# A nanobody against the Lutibacter ribonuclease P protein

The target was the protein component of ribonuclease P from Lutibacter. Its site lay mainly along a helix near the C-terminus, with a short strand alongside.

Target sequence: MRSILGKEEKLKHRKLIEQLFKEGLRINSNGIQLVYLKIQHKGTFPIKVGFSVPKRIMKLAVDRNRLKRRMREVYRKNKHLFYKNISEQYIFMFIYTAKDELKYLEIEELILNLQLKFINKIEENEKKI

Starting nanobody: QLQLQESGPGLVKPSETLSLTCTVSGGSVSALLVLWSWIRQPPGKGLEWIGHILEGGYTSYNPSLKNRVTISVDTSKNQFSLKLSSVTAADTAVYYCARKDLDSGDSYSRGQGTLVTVSS

The predicted pose of the binder on its target:
Amino acid sequence: MRSILGKEEKLKHRKLIEQLFKEGLRINSNGIQLVYLKIQHKGTFPIKVGFSVPKRIMKLAVDRNRLKRRMREVYRKNKHLFYKNISEQYIFMFIYTAKDELKYLEIEELILNLQLKFINKIEENEKKI
Amino acid sequence: QLQLQESGPGLVKPSETLSLTCTVSGGSVSALLVLWSWIRQPPGKGLEWIGHILEGGYTSYNPSLKNRVTISVDTSKNQFSLKLSSVTAADTAVYYCARKDLDSGDSYSRGQGTLVTVSS
């Protein structure tokens, strides 16, 4: 079975995206930034996710689309790690911030490092017992 | 080869701040996917996780120690540090710095440890 992001996992709603950038928390992994917000959304998945490669960083659309696909594939392969230990819903945006075109394995390392930082933040609150 | 070495005073007075530094060699404190950790073992008791720091300054602390702990990194010296404020005799322990990799399961690479005694 191909591991694609389902329709309900994609962050498409313009008002949610605007709210994410207005109110979201930001964590960085030196080349990719995660913006996230705890917010109820419609759907069965814990996380709705989007991917952005700014035009000011990558001028050619083919390059931006390739980088978006790499980030999306890394997230899709590893999304279960982001779901671990969360009981509430979130919206995510992964934003490419590196000046050069990163290879798939470099993107994977950065996104996994963002996963570690995200879970660290969430589990810190859960360890209040 | 990775080497972790704890340093700092072995004796701290009650109500003062315990301060330890871990010097890392054979690796970088800026490495991705690494939890640079402080762990302690009080006499006759098991290991207690104090906290850790990730690349970029992201920290997590044991809730039982929460308002007394600060972990920080000095990338220029390739070190990370522990400060534990307002110590009491209950803070007497062997303190270890350690590295935990995301891909290594639950295993840590630890230093040899340093005994810190809280006493008048």

Residues are numbered sequentially along each chain, not by an antibody scheme. At the start, the nanobody's CDR1 lay against target E109, L112, N113 and L116, while CDR2 continued along the helix to K117 and N120. Every structure here was predicted, and every binding outcome was computed from those models rather than measured. Each candidate carried one edit to the working design, the best sequence up to that point.

## The CDR loops along the helix

The first candidate carried L102Y in CDR3, where leucine only grazed target L112 and L116. For predicted binding, the edit was beneficial, and it was kept. The tyrosine packed against both leucines and hydrogen-bonded to target Q115, probably because its ring spanned a gap that leucine could not.

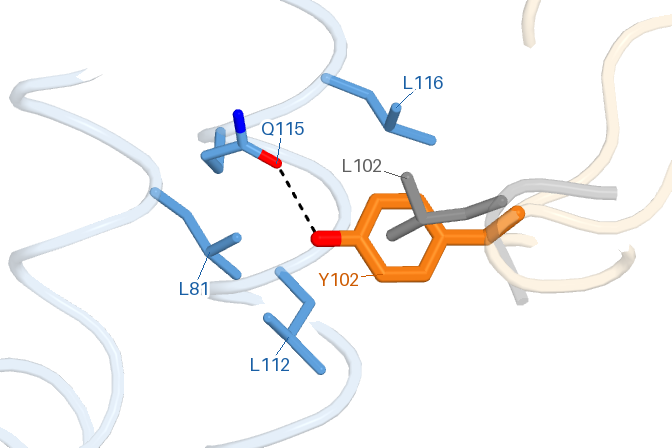
L102Y, with the old side chain in gray, the new one in orange, and target L81, L112, Q115 and L116 in blue. These views use one predicted model apiece and draw its polar contacts as dashes; the discussion ignores those that don't recur across predictions.

In CDR1, L32W replaced a leucine resting on target E109 and N113. Predicted binding worsened sharply. The model found no reliable placement for the nanobody, so I can only infer that the indole was too bulky to lie against the helix.

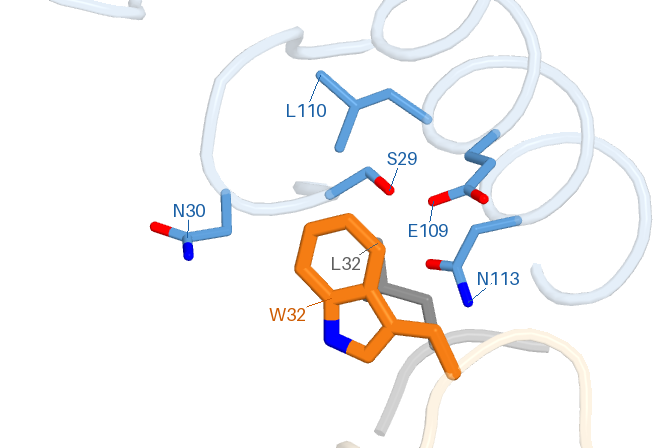
L32W beside target S29, E109, L110 and N113.

L54F changed a CDR2 leucine that sat among target L116, K117 and N120. In the predictions, this candidate fell far short of the working design. No convincing complex emerged, perhaps because a rigid ring could not fit the space that held the leucine.

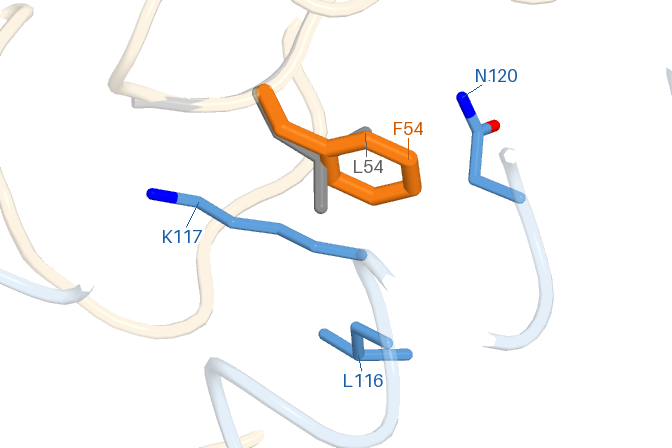
L54F laid onto the earlier design's pose, with target L116, K117 and N120.

L32E put an acid in place of the leucine against target E109 and N113. With it, much looser binding was expected. The pose was again uncertain. A carboxylate near E109 would plausibly be repelled, and it would also give up the leucine's nonpolar packing.

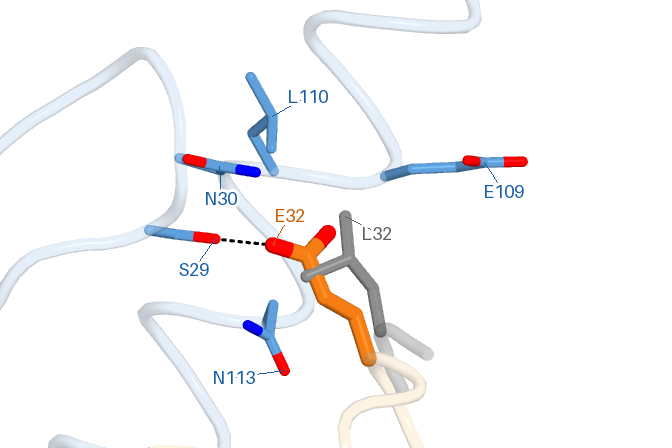
L32E beside target S29, E109, L110 and N113.

## The flanks of the interface

S60L lengthened a CDR2 serine that made only glancing contact with target N120. Predicted binding moved steeply upward, and the edit joined the working design. Leucine packed against target E123 and E124, farther along the helix. Glutamates have nonpolar methylenes beneath their charged tips, and covering those likely supplied the gain.

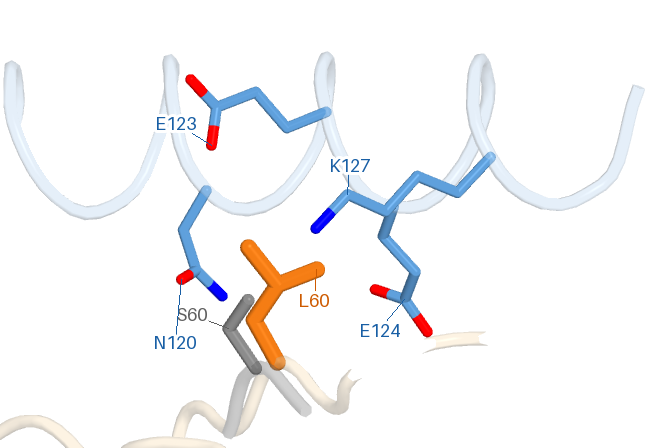
S60L with target N120, E123, E124 and K127.

Y58I removed a CDR2 tyrosine that touched target I27, K117 and K121 and hydrogen-bonded to the backbone of N28. As far as computed binding went, the edit was neutral, and tyrosine stayed. Isoleucine retained only K117, and the backbone hydrogen bond from binder T59 to target N120 also disappeared. Apparently the reach across to the strand contributed little.

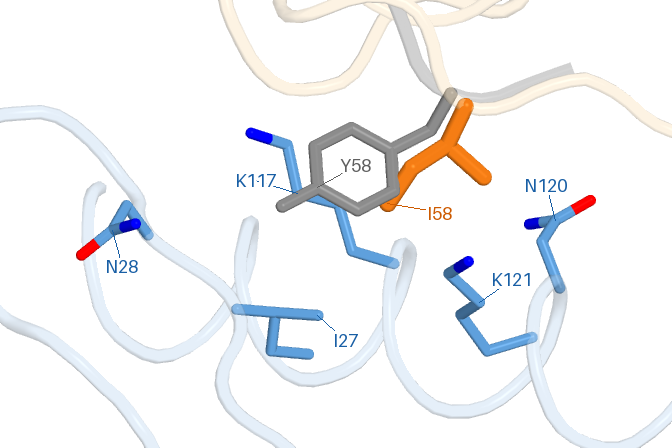
Y58I with target I27, N28, K117, N120 and K121.

D103Y altered a CDR3 aspartate that had no consistent contact with the target. Modelled binding held level, and the edit was not kept. Yet the tyrosine packed against target L81, L112 and Q115, with hydrogen bonds to Q115 and the L112 backbone. The contacts do not explain why this brought no gain.

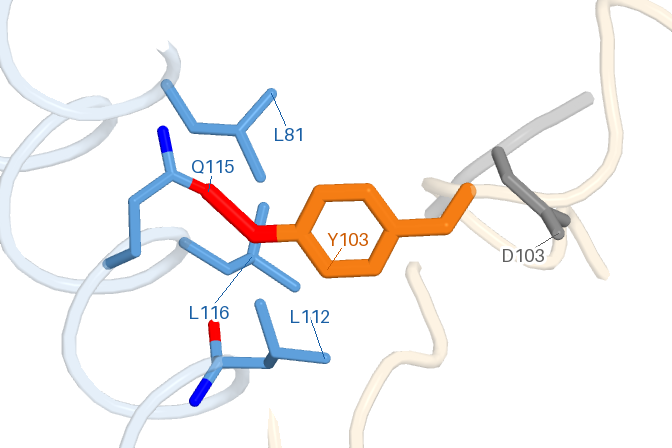
D103Y with target L81, L112, Q115 and L116.

## CDR1 and CDR2 on the helix face

L33F replaced a CDR1 leucine that lay against target E109, L112 and N113 and made a backbone hydrogen bond to N113. The candidate was predicted to underperform the working design by a wide margin. Phenylalanine touched the same residues but lost the hydrogen bond, suggesting that its bulk kept the loop from seating closely.

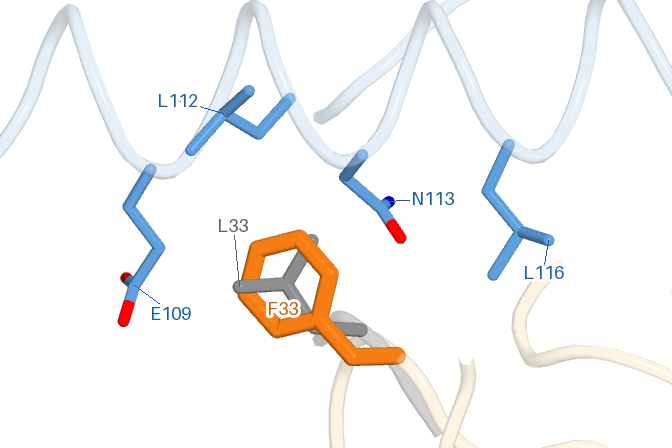
L33F with target E109, L112, N113 and L116.

L60R placed a positive charge where leucine covered target E123 and E124. The prediction was looser binding, so leucine remained. Arginine merely brushed N120, E123 and K127 and formed no salt bridge, despite the nearby acids. Lost packing was the likely cost, possibly with repulsion from K127.

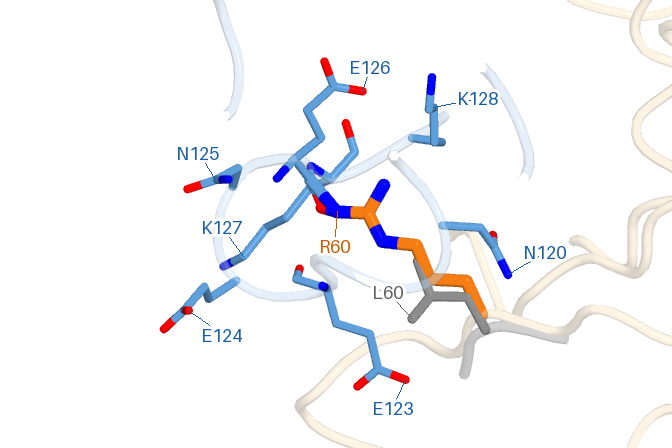
L60R with target residues including N120, E123, E124 and K127.

L54I exchanged the leucine among target L116, K117 and N120 for its isomer. Computed binding moved upward, and the edit was carried forward. Isoleucine had the same partners, so the contacts alone give no reason. Its branch at the beta carbon may have fitted more snugly or steadied the local backbone.

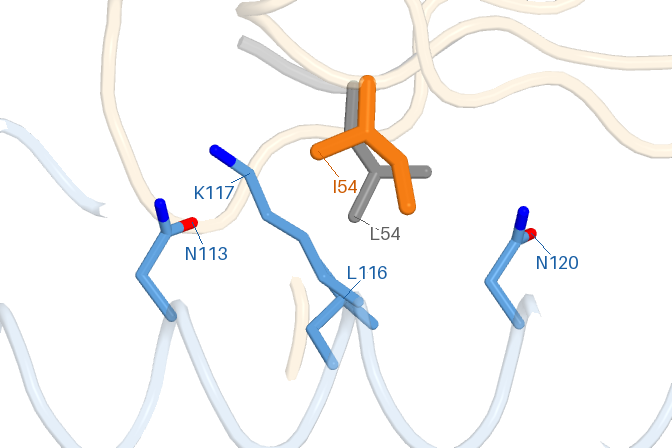
L54I with target N113, L116, K117 and N120.

T59Y enlarged a CDR2 residue whose link to the target was a backbone hydrogen bond to N120. The edit was detrimental to predicted binding and was dropped. That bond survived and the ring gained no contact, which left the decline unexplained at the interface.

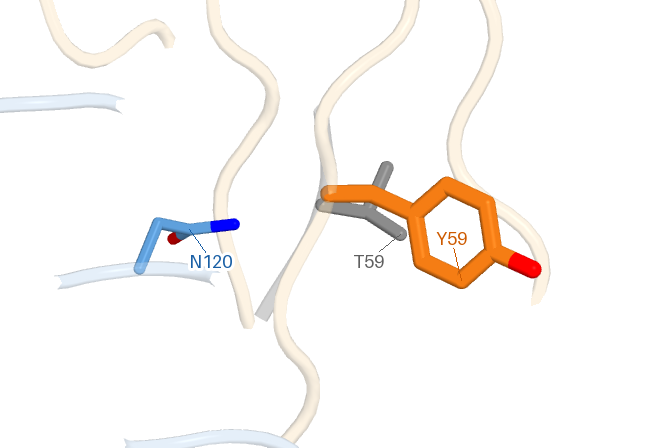
T59Y beside target N120.

I54E introduced a charge where isoleucine packed against target L116, K117 and N120. Modelled binding deteriorated greatly. There was no trustworthy pose to inspect, but stripping water from a carboxylate beside L116 probably cost more than any pairing with K117 could repay.

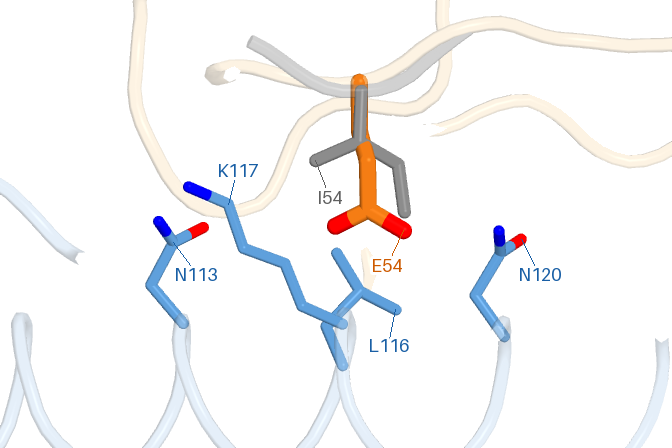
I54E laid onto the earlier design's pose, with target N113, L116, K117 and N120.

L33Y returned to the CDR1 leucine on target E109, L112 and N113. This candidate ranked far below the working design in predicted binding. The pose shifted: tyrosine packed only against L112, though it kept the backbone bond to N113, and binder Y102 lost its packing against target Q115. Since both aromatics did poorly, with or without that bond, ring size seemed the shared problem.

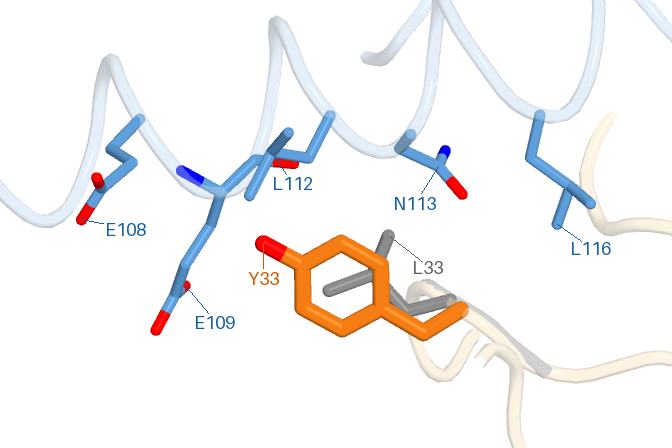
L33Y with target E108, E109, L112, N113 and L116.

I54Q substituted a neutral amide for the isoleucine contacting target L116, K117 and N120. The calculation pointed to much looser binding. As with glutamate, the nanobody could not be placed with confidence. Charge was therefore unlikely to be the whole explanation, and the position appeared to need a compact aliphatic side chain.

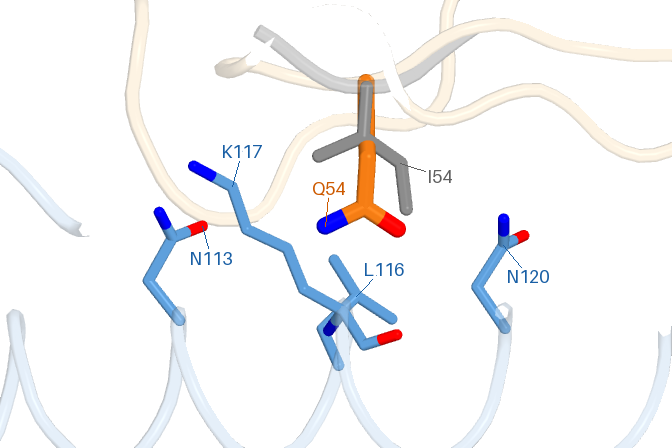
I54Q laid onto the earlier design's pose, with target N113, L116, K117 and N120.

H52N shortened the CDR2 histidine that hydrogen-bonded to target N120. Predicted binding went sharply downward. Asparagine still made that bond, and binder L60 gained packing on N120. However, binder Y58 lost target K121, T59 lost its backbone bond to N120, and Y102 stopped packing against Q115. The histidine ring may have helped set the geometry of the wider interface.

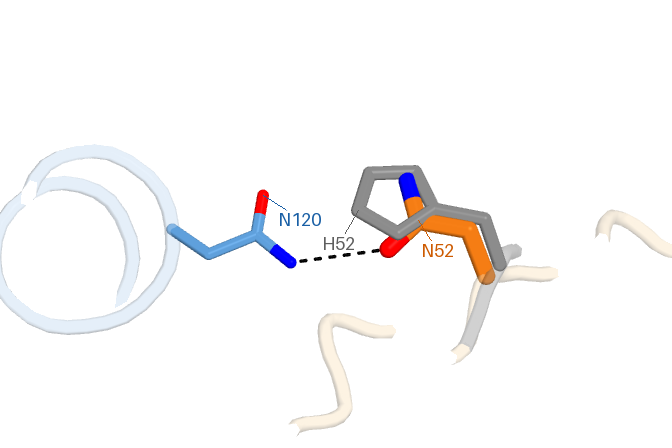
H52N beside target N120.

V34E changed a CDR1 valine that scarcely reached target L116. For computed binding, the edit was strongly detrimental. Glutamate made the same marginal contact, so the interface offered no explanation. The valine may instead have supported the loop that presents binder L32, L33 and L35.

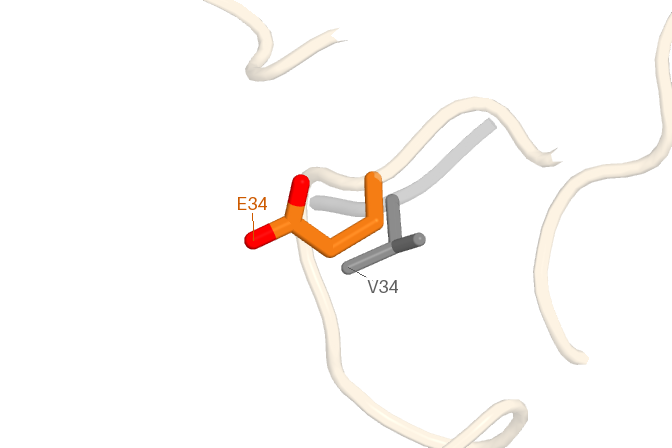
V34E, with no target residue close enough to be drawn.

## The tyrosines on either side of the helix

Y102H replaced the CDR3 tyrosine, which by then packed against target Q115 and L116 and hydrogen-bonded to Q115. Predicted binding held, and the working design kept tyrosine. Histidine contacted only L116. This suggested that the earlier gain at this position owed more to a ring against L116 than to the hydrogen bond.

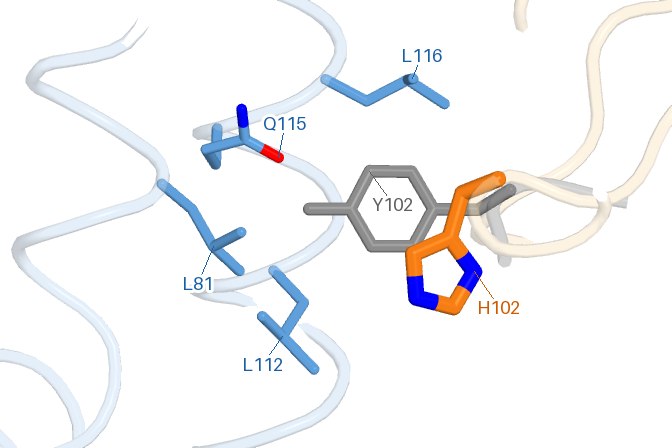
Y102H with target L81, L112, Q115 and L116.

Y58F removed the hydroxyl from the tyrosine lying against target I27, K117 and K121. In the predictions, the candidate performed like the working design, and it was not adopted. Phenylalanine kept I27 and K117 but lost K121. Together with the isoleucine result, this implied that neither hydroxyl nor ring was essential here.

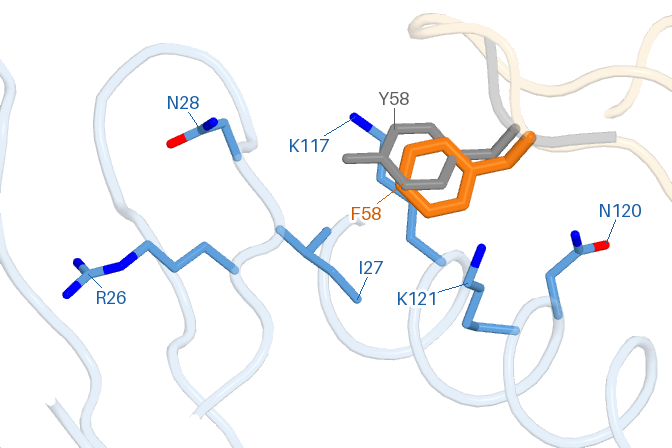
Y58F with target residues including I27, N28, K117 and K121.

## The whole interface

The best design overall combined L102Y, S60L and L54I. It was predicted to bind far better than the starting nanobody, and its interface was modelled with confidence.

Final nanobody: QLQLQESGPGLVKPSETLSLTCTVSGGSVSALLVLWSWIRQPPGKGLEWIGHIIEGGYTLYNPSLKNRVTISVDTSKNQFSLKLSSVTAADTAVYYCARKDYDSGDSYSRGQGTLVTVSS

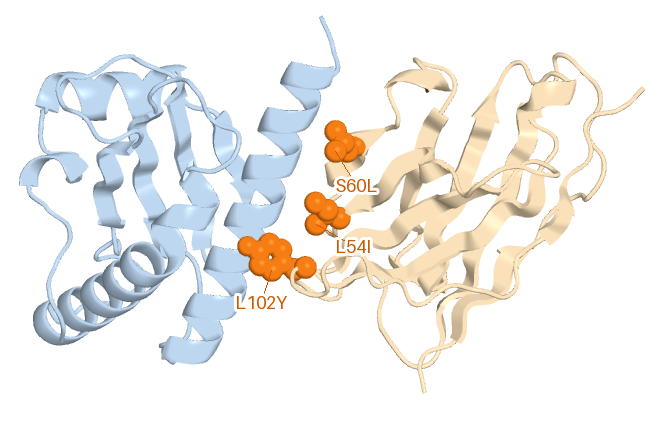
The final complex, with the target in pale blue, the binder in pale orange, and side chains that differ from the start as orange spheres.

The predictions favored a binder that laid closely fitting aliphatic side chains along the target helix, even where that helix was polar or charged. They preferred leucine at binder positions 32 and 33 against target E109 and N113, isoleucine at 54 among L116, K117 and N120, and leucine at 60 over E123 and E124. They also favored histidine at 52 facing target N120, and a ring at 102, either tyrosine or histidine, against L116. Binder L35 on target L116, E55 in a salt bridge with K117, and P63 on K127 also belonged to the interface, but their importance went untested.

Binder positions 58 and 103 tolerated the edits tried without predicted gain. The choices to avoid, on these predictions, were aromatic bulk at 32, 33, 54 or 59, glutamate at 32, 34 or 54, glutamine at 54, asparagine at 52, and arginine at 60. At both 54 and 60, nonpolar packing was favored over a charge that merely looked complementary to the target.